The target is a tetrapyrrole biosynthesis uroporphyrinogen III synthase domain-containing protein from Taylorella asinigenitalis, possibly just one domain of it. The site spans a strand and neighboring helices and loops, and the binder is a 121-residue nanobody.

Target sequence: MPALKIMPLIPPQDILSLDLISSLQYIFFVSKNAVAIFFKNFEKYAKALPTQIKFLCVGPGTASEIRKYSAADAEIIFPENDVHDSYSLYLKIHKLVRPNSKILIVKGEGGREFFKTAMSKDGHEIYELEIYKRLSKDYSGQEMLIFSNLDSQDDLAILFTSPDGIRGLMPQLEKYCEPELLKRTLYLILHENHRDLLPNKKCEIVSLEANIIHAKLASIFEPMKYNIKH

Starting nanobody: QVQLQESGGGLVQPGGSLRLSCAASGFTSDDYTDYWVRQAPEKGLEWVSTIEGSGGTTYYADSVKGRFTVSRDNAKNTLYLQMNSLKPEDAAQYYCAKLVHLSKGTSLYYRGQGTQVTVSS

Modelled complex:
């Protein structure tokens, strides 16, 4: 019942060169999460894909997700059997792919190595892009997608009621978010000694006592510069 | 993709009534706290009212207690502020805001664009 928590990794878009992306023949998405995060958070790579790129996946659920972002006539290849794994995908395609193809695998951190190993032994150039981490229940996949999709143009305020939230979230934001977003973000914390966990950040101390926090939250963005018309 | 849209502002005479609405869209969390705040000319933002997302506890600033009532229709994802016995000092741009509570003691604060309330004879 508990879903695995998915944390998007938001690496700099320069991890792989755009020239490499433009030269790919195949892109393999290991999961629906890999598709969603790639097209939403790695737009520069998504736009660099060749127009005739062939999409690989392990089942119809992921294929449906690819179809949401791909051209109507895009080729999407997945196993037709009831076993939806990378071995079944390999069996379907290993005789069909062109010799010496360049293949990008879009995956979570770690993961299975079978497909990479098998296709490399067949003489293909395999590249990997790790774009999410499966975590124990610190943050849900939906929560992490919220963080990964923050608009760099918007004002942002984040309330941390626990230092565990600071320690868990801030390394990811520092690694993957635009520095200008993090500079203008207001961080609200409960104790002055938590400020040391947020060096060089705009911090304000708040109280969780209801009448105090309501007044403080009301004032956390600068008033808009306009006069009320009469 | 998330949005807060206020409506229901306008011109009213002293002693009159208005009902403000705030439609929320794109929010997926059930764990939140909703706010009404206002900004009068040449003043900072002022807290008006709070309702917890469970439809439970409400809170009011002393300046509006007894005259304003906050409520929420969870089926419509809509927050309301019923304003009665309006005074000239209630004239302001009114904003709704939402504090969305996430895991690990993390919360995100969102504010709408506002709706104008003018009170004049």
């Amino acid at each position: 019942m508990p879903a695995l928590k998915i944390m998007p990794l938001i690496p700099p878009q320069d991890i792989l060169s755009l020239d490499l992306i433009s030269s790919l023949q195949y892109i393999f998405f290991v999961s629906k999460n890999a598709v969603a995060i790639f097209f939403k958070n790695f737009e520069k790579y998504a736009k660099a894909l060749p127009t005739q790129i062939k999409f690989l996946c392990v089942g119809p659920g992921t294929a449906s997700e690819i179809r949401k972002y791909s051209a109507a006539d895009a080729e999407i290849i997945f196993p037709e059997n009831d076993v939806h794994d990378s071995y079944s995908l390999y069996l379907k395609i290993h005789k069909l792919v062109r010799p010496n193809s360049k293949i990008l695998i879009v995956k979570g951190e770690g993961g299975r190595e079978f497909f990479k190993t098998a296709m490399s032994k067949d003489g293909h150039e395999i590249y990997e892009l790790e774009i999410y981490k499966r975590l124990s229940k610190d943050y849900s996949g939906q929560e992490m997608l919220i963080f990964s999709n923050l608009d760099s143009q918007d004002d942002l305020a984040i309330l941390f009621t626990s230092p565990d939230g600071i320690r868990g979230l801030m390394p990811q934001l520092e690694k993957y978010c635009e520095p200008e977003l993090l500079k203008r973000t207001l961080y609200l914390i409960l104790h002055e000694n938590h400020r040391d966990l947020l060096p060089n950040k705009k911090c304000e101390i708040v109280s969780l006592e209801a009448n105090i926090i309501h007044a403080k939250l009301a004032s956390i963005f600068e008033p808009m510069k306009y006069n009320i018309k009469h | 993709q998330v949005q807060l849209q206020e409506s229901g502002g306008g011109l009213v005479q002293p002693g009159g009534s208005l009902r403000l609405s705030c439609a929320a869209s794109g929010f997926t969390s059930d764990d939140y706290t909703d706010y009404w705040v206002r900004q009068a000319p040449e003043k900072g933002l002022e807290w008006v009212s709070t309702i917890e997302g469970s439809g439970g506890t409400t809170y009011y600033a002393d300046s509006v207690k007894g005259r304003f009532t906050v409520s929420r229709d969870n089926a419509k994802n809509t927050l309301y502020l019923q304003m009665n016995s309006l005074k000239p000092e209630d004239a302001a741009q009114y904003y709704c805001a939402k504090l969305v509570h996430l895991s690990k003691g993390t919360s995100l604060y969102y504010r709408g664009q506002g709706t104008q309330v003018t009170v004049s004879s």

All structures and outcomes here are computational predictions, and none has been measured. Numbering runs sequentially along each chain rather than following an antibody scheme. Each variant edits the nanobody and is compared with its parent, the best design so far.

## Variant 1

Problem: What follows from editing Lys104 to Asn in the binder's CDR3?

Solution: Binding is predicted to weaken greatly. Lysine lies against target Asp138, Tyr139 and Asp164, forming a salt bridge with Asp138. Asparagine yields no reliable pose, perhaps because it lacks the reach to cover these residues.

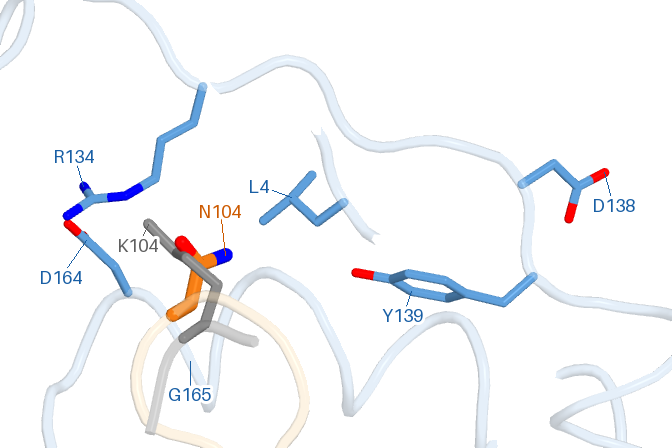
Lys104 to Asn near target Asp138, Tyr139 and Asp164, with the old side chain gray, the new orange and the target blue. Each close-up shows one of several predicted models, with close polar atoms joined by dashes; only those that persist from model to model count as bonds in the text.

## Variant 2

Problem: How does Lys104 to Gly fare?

Solution: It underperforms badly in silico, with no dependable placement on the target. Glycine removes the side chain that meets target Asp138, Tyr139 and Asp164, and may also loosen the loop.

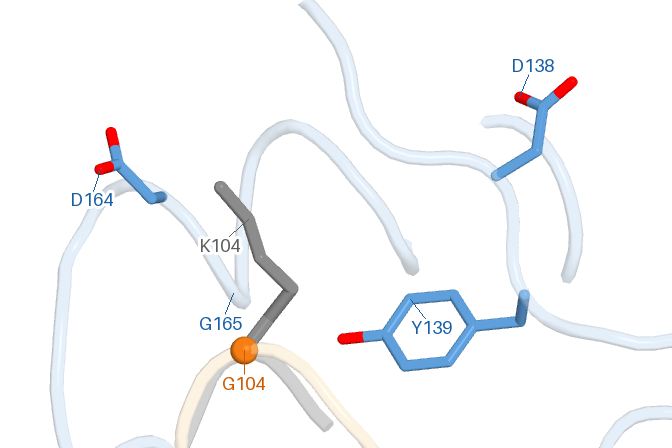
Lys104 to Gly beside target Asp138, Tyr139 and Asp164.

## Variant 3

Problem: What does Ser103 to Phe, next door in CDR3, do?

Solution: This edit is predicted to be very harmful. Serine touches target Tyr139 and hydrogen-bonds to Glu143 through both backbone and side chain. Phenylalanine lacks the hydroxyl and may be too bulky; no convincing pose emerges.

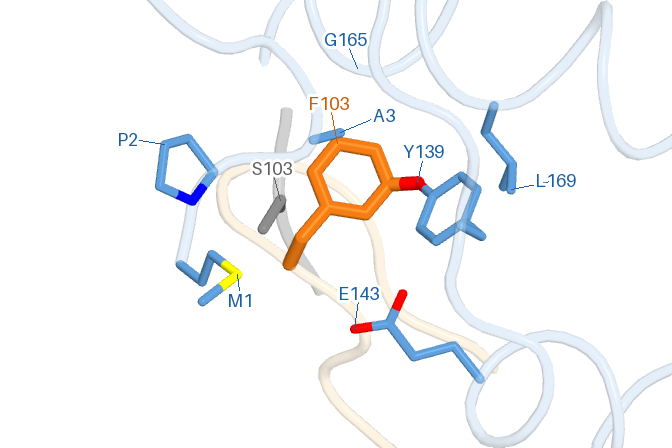
Ser103 to Phe near target Tyr139 and Glu143.

## Variant 4

Problem: What is the effect of Ser107 to Arg in CDR3?

Solution: It is expected to enhance affinity and is carried forward. Both residues contact target Leu159 and pair with its backbone, so local contacts do not explain the gain.

The pose shifts: binder Val2 gains a backbone bond to target Asn149 and contact with Leu150, while binder Phe27 meets target Ile146. Losses include a backbone pairing between binder Gly105 and target Thr161.

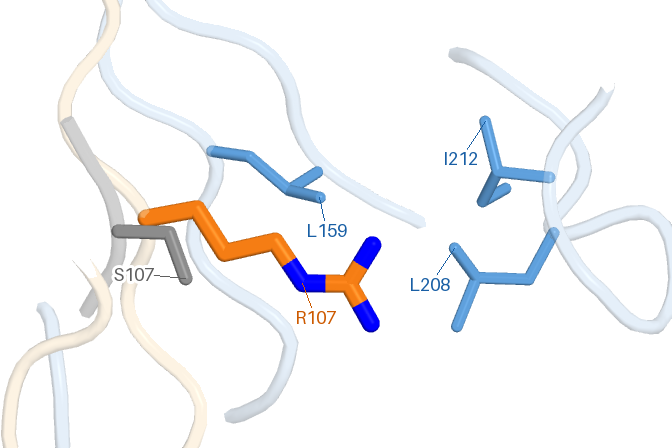
Ser107 to Arg with target Leu159, Leu208 and Ile212.

## Variant 5

Problem: With Arg107 in place, how does Thr106 to Asp in CDR3 compare?

Solution: The edit is predicted to destabilize the complex. Aspartate keeps the hydrogen bond to target Tyr139 and contact with Phe160, but loses threonine's packing against Tyr139. Binder Gly105 also loses its remaining bond to target Thr161. A charge probably suits these aromatic surroundings less than threonine's methyl group does.

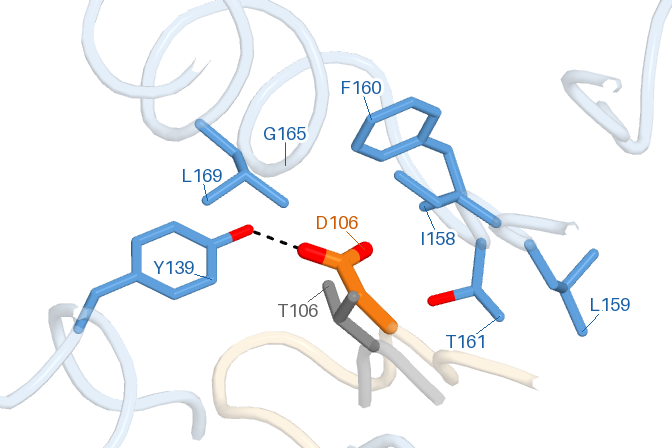
Thr106 to Asp near target Tyr139, Phe160 and Thr161.

## Variant 6

Problem: What happens with Leu102 to Gln in CDR3?

Solution: Affinity is expected to fall sharply. Leucine nestles against target Tyr139, Glu143 and Phe147, whereas the glutamine variant cannot be placed reliably. A polar amide is likely a poor partner for those rings.

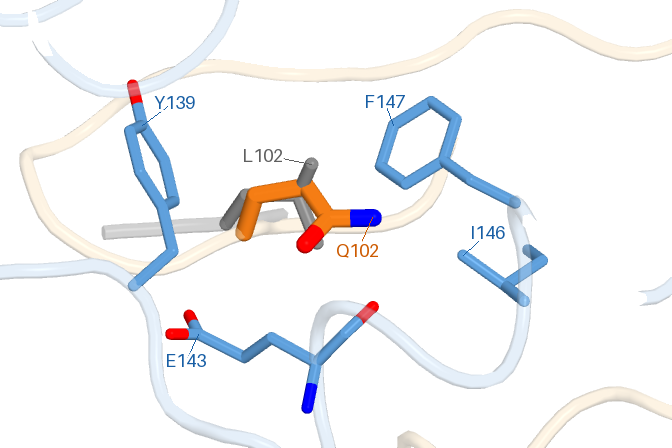
Leu102 to Gln, overlaid on the earlier pose, with target Tyr139, Glu143 and Phe147.

## Variant 7

Problem: How does Ser103 to Met turn out?

Solution: It is predicted to weaken binding severely, and the pose becomes uncertain. Though flexible, methionine is much longer than serine and cannot replace its hydroxyl bond to target Glu143.

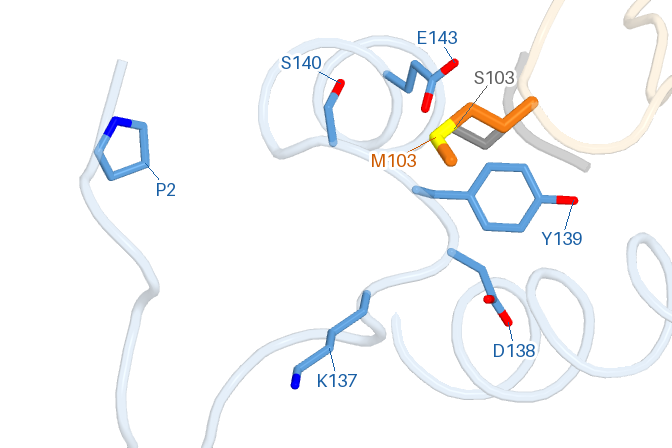
Ser103 to Met beside target Tyr139, Ser140 and Glu143.

## Variant 8

Problem: What comes of Leu108 to Trp in CDR3?

Solution: Strong destabilization of the complex is predicted. Leucine fits a hydrophobic patch of target Ile146, Phe147, Leu156 and Ile158. Tryptophan gives no trustworthy pose, suggesting that its rings exceed the available room.

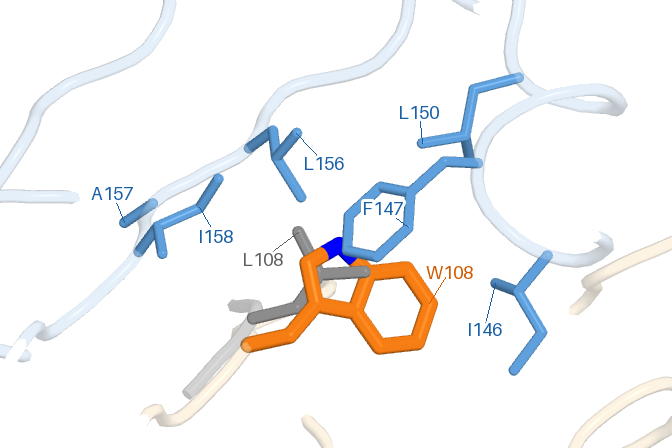
Leu108 to Trp among target Ile146, Phe147, Leu156 and Ile158.

## Variant 9

Problem: And Ser103 to Val?

Solution: This variant underperforms by a wide margin in silico and has no settled pose. Valine is fairly small, but its branched hydrocarbon cannot hydrogen-bond to target Glu143, which points to a need for serine's hydroxyl, its compactness or both.

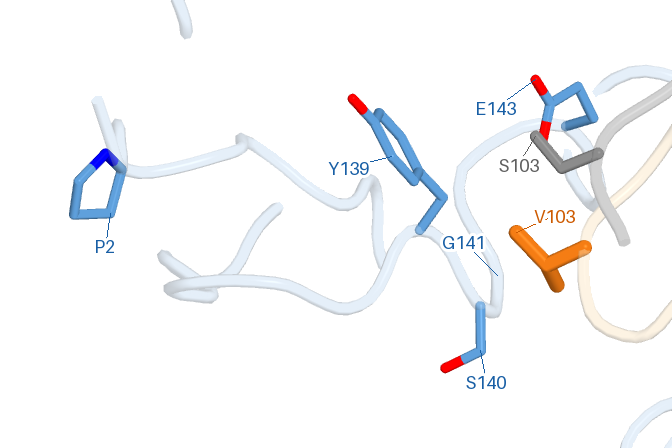
Ser103 to Val near target Tyr139 and Glu143.

## Variant 10

Problem: How does Arg107 to Leu compare?

Solution: It is predicted to be harmless but no real help, so arginine stays. Leucine preserves both the packing and the backbone bond with target Leu159, suggesting that the positive charge is dispensable.

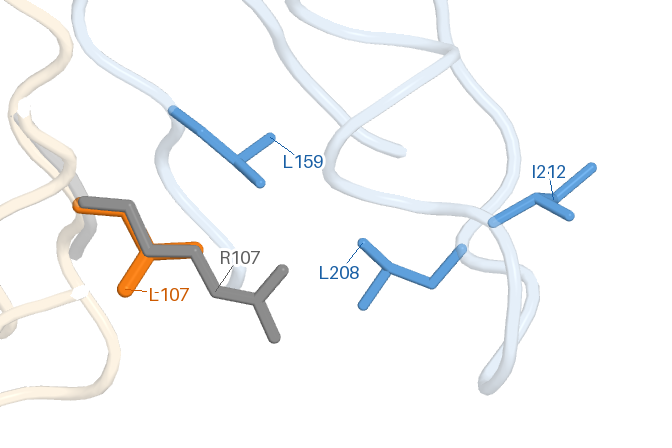
Arg107 to Leu with target Leu159, Leu208 and Ile212.

## Variant 11

Problem: What does Lys104 to Phe do?

Solution: It is predicted to strengthen binding and joins Arg107 in the best design so far. In the parent's pose, lysine already lacks its salt bridge to target Asp138. Phenylalanine gives up contact with target Pro2 and a hydrogen bond to the Lys137 backbone, yet still lies against Lys137, Tyr139, Asp164 and Gly165 and keeps a backbone bond to Thr161.

Taken with the asparagine and glycine results, this suggests that ample nonpolar surface matters more here than charge.

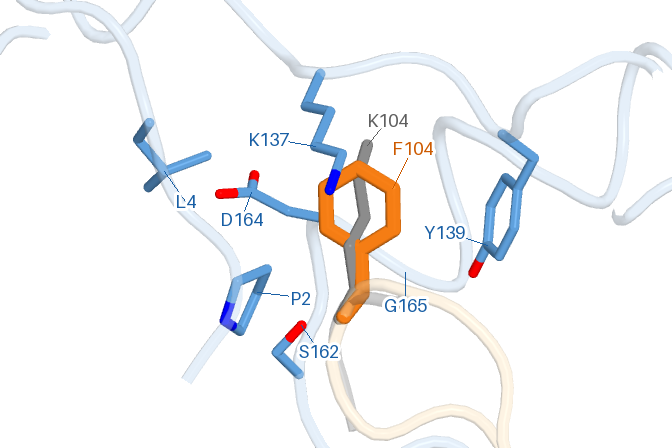
Lys104 to Phe among target Lys137, Tyr139, Asp164 and Gly165.

## Variant 12

Problem: With Phe104 present, what follows from Ser103 to Pro?

Solution: The edit is expected to reduce affinity greatly. Proline still touches target Tyr139 and gains a backbone bond to it, but serine's hydrogen bonds to target Glu143 disappear. That loss is the likely cost.

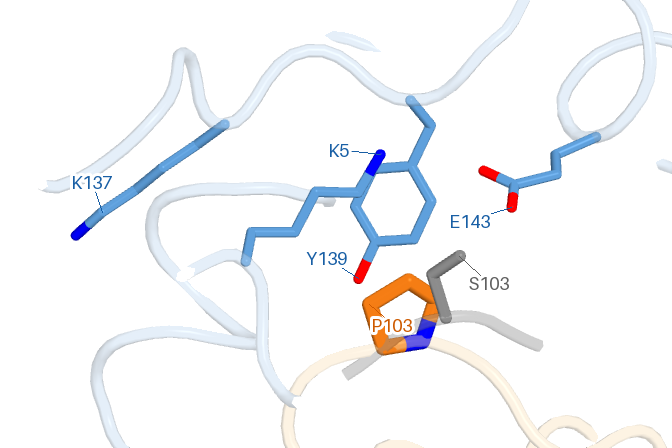
Ser103 to Pro beside target Tyr139 and Glu143.

## Variant 13

Problem: How does Leu108 to Ala fare?

Solution: It is predicted to be harmful. Alanine reaches only target Phe147, losing Ile146, Leu156 and Ile158. The pose shifts, and binder Val2 loses its backbone bond to target Asn149. Alanine seems to underfill the patch that tryptophan overfills.

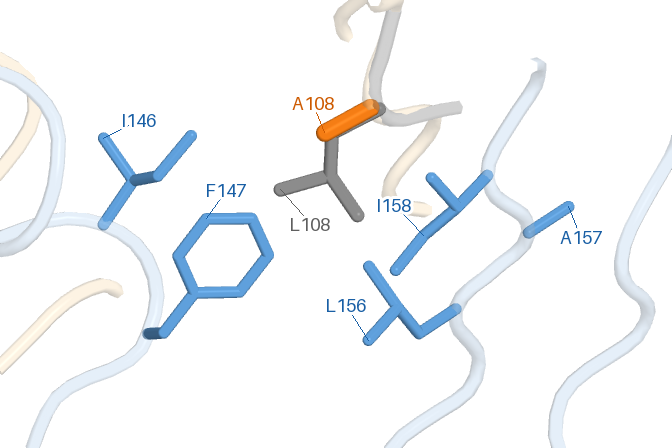
Leu108 to Ala with target Ile146, Phe147, Leu156 and Ile158.

## Variant 14

Problem: What is the effect of Tyr35 to Leu in CDR1?

Solution: Predicted binding is essentially unchanged, and tyrosine is retained. Tyrosine touches and hydrogen-bonds to target His214, while leucine makes no lasting target contact. That interaction apparently contributes little.

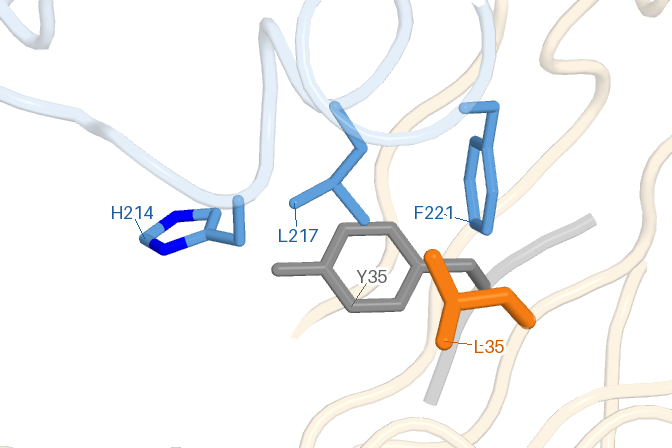
Tyr35 to Leu near target His214, Leu217 and Phe221.

## Variant 15

Problem: What happens with Leu102 to Tyr?

Solution: The variant underperforms heavily in silico. Leucine's contacts with target Tyr139, Glu143 and Phe147 give way to an unreliable pose. Alongside glutamine, this suggests that the position needs both moderate size and nonpolar character.

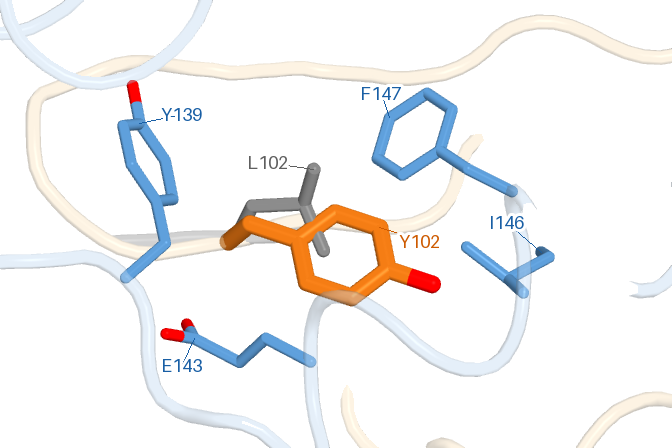
Leu102 to Tyr, overlaid on the earlier pose, with target Tyr139, Glu143 and Phe147.

## Variant 16

Problem: How does Ala97 to Val, at the base of CDR3, turn out?

Solution: It is predicted to be helpful and is kept. Alanine has no consistent target contact, whereas valine reaches target Phe221, plausibly filling a hydrophobic gap. Binder Val37, Tyr59 and Tyr109 also gain contacts with target Leu217, His214 and Ile220, respectively.

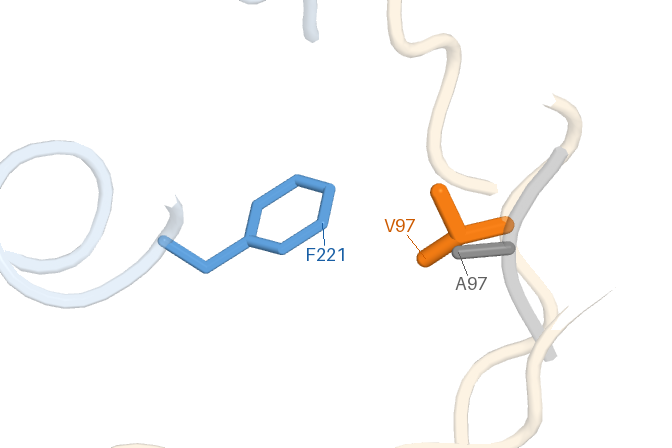
Ala97 to Val beside target Phe221.

## Variant 17

Problem: What does Tyr110 to Glu in CDR3 do?

Solution: Weaker binding is predicted. Tyrosine rests against target Leu150, Asp154 and Leu156 and hydrogen-bonds to Asp154. Glutamate keeps only the Leu156 packing and brings its negative charge close to Asp154, probably adding repulsion.

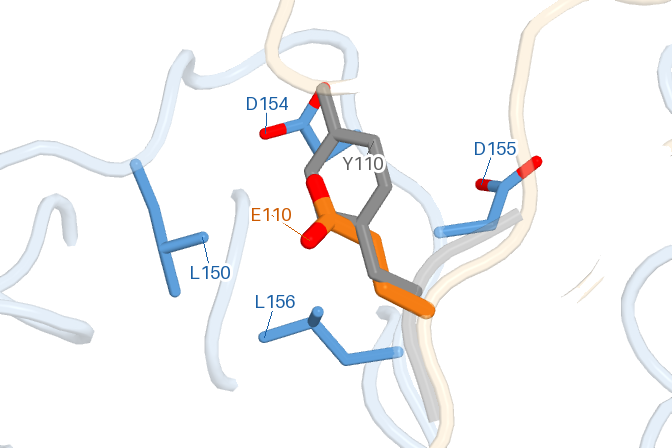
Tyr110 to Glu near target Leu150, Asp154 and Leu156.

## What the target favors

The best design overall is variant 16, which combines Ser107 to Arg, Lys104 to Phe and Ala97 to Val. It far outperforms the starting nanobody in silico, and its interface is modelled with confidence.

Final nanobody: QVQLQESGGGLVQPGGSLRLSCAASGFTSDDYTDYWVRQAPEKGLEWVSTIEGSGGTTYYADSVKGRFTVSRDNAKNTLYLQMNSLKPEDAAQYYCVKLVHLSFGTRLYYRGQGTQVTVSS

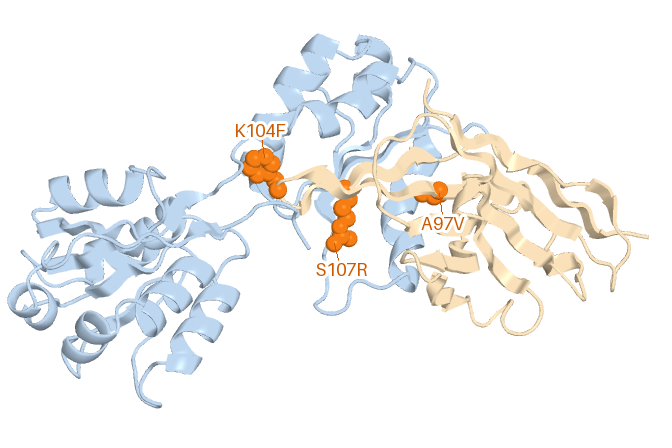
The final complex, with the target pale blue, the binder pale orange and binder side chains Val97, Phe104 and Arg107 as orange spheres.

The predictions favor an interface carried by CDR3 and the residue just after it. The backbones of binder Arg107, Tyr109 and Arg111 pair with target strand residues Leu159, Ala157 and Asp155; at binder position 107, arginine and leucine serve about equally.

Around target Tyr139 and Phe147, the models prefer medium-sized hydrophobic side chains at binder Leu102 and Leu108, a broad nonpolar one at Phe104, and threonine over aspartate at 106. They also favor hydroxyls facing acids, with binder Ser103 bonding to target Glu143 and binder Tyr110 to target Asp154. Binder Val97 adds packing against target Phe221, while binder position 35 tolerates leucine.

The predictions argue against replacing binder Ser103, shortening the side chain at 104, putting polar or bulky residues at 102, markedly resizing 108, or introducing acids at 106 or 110.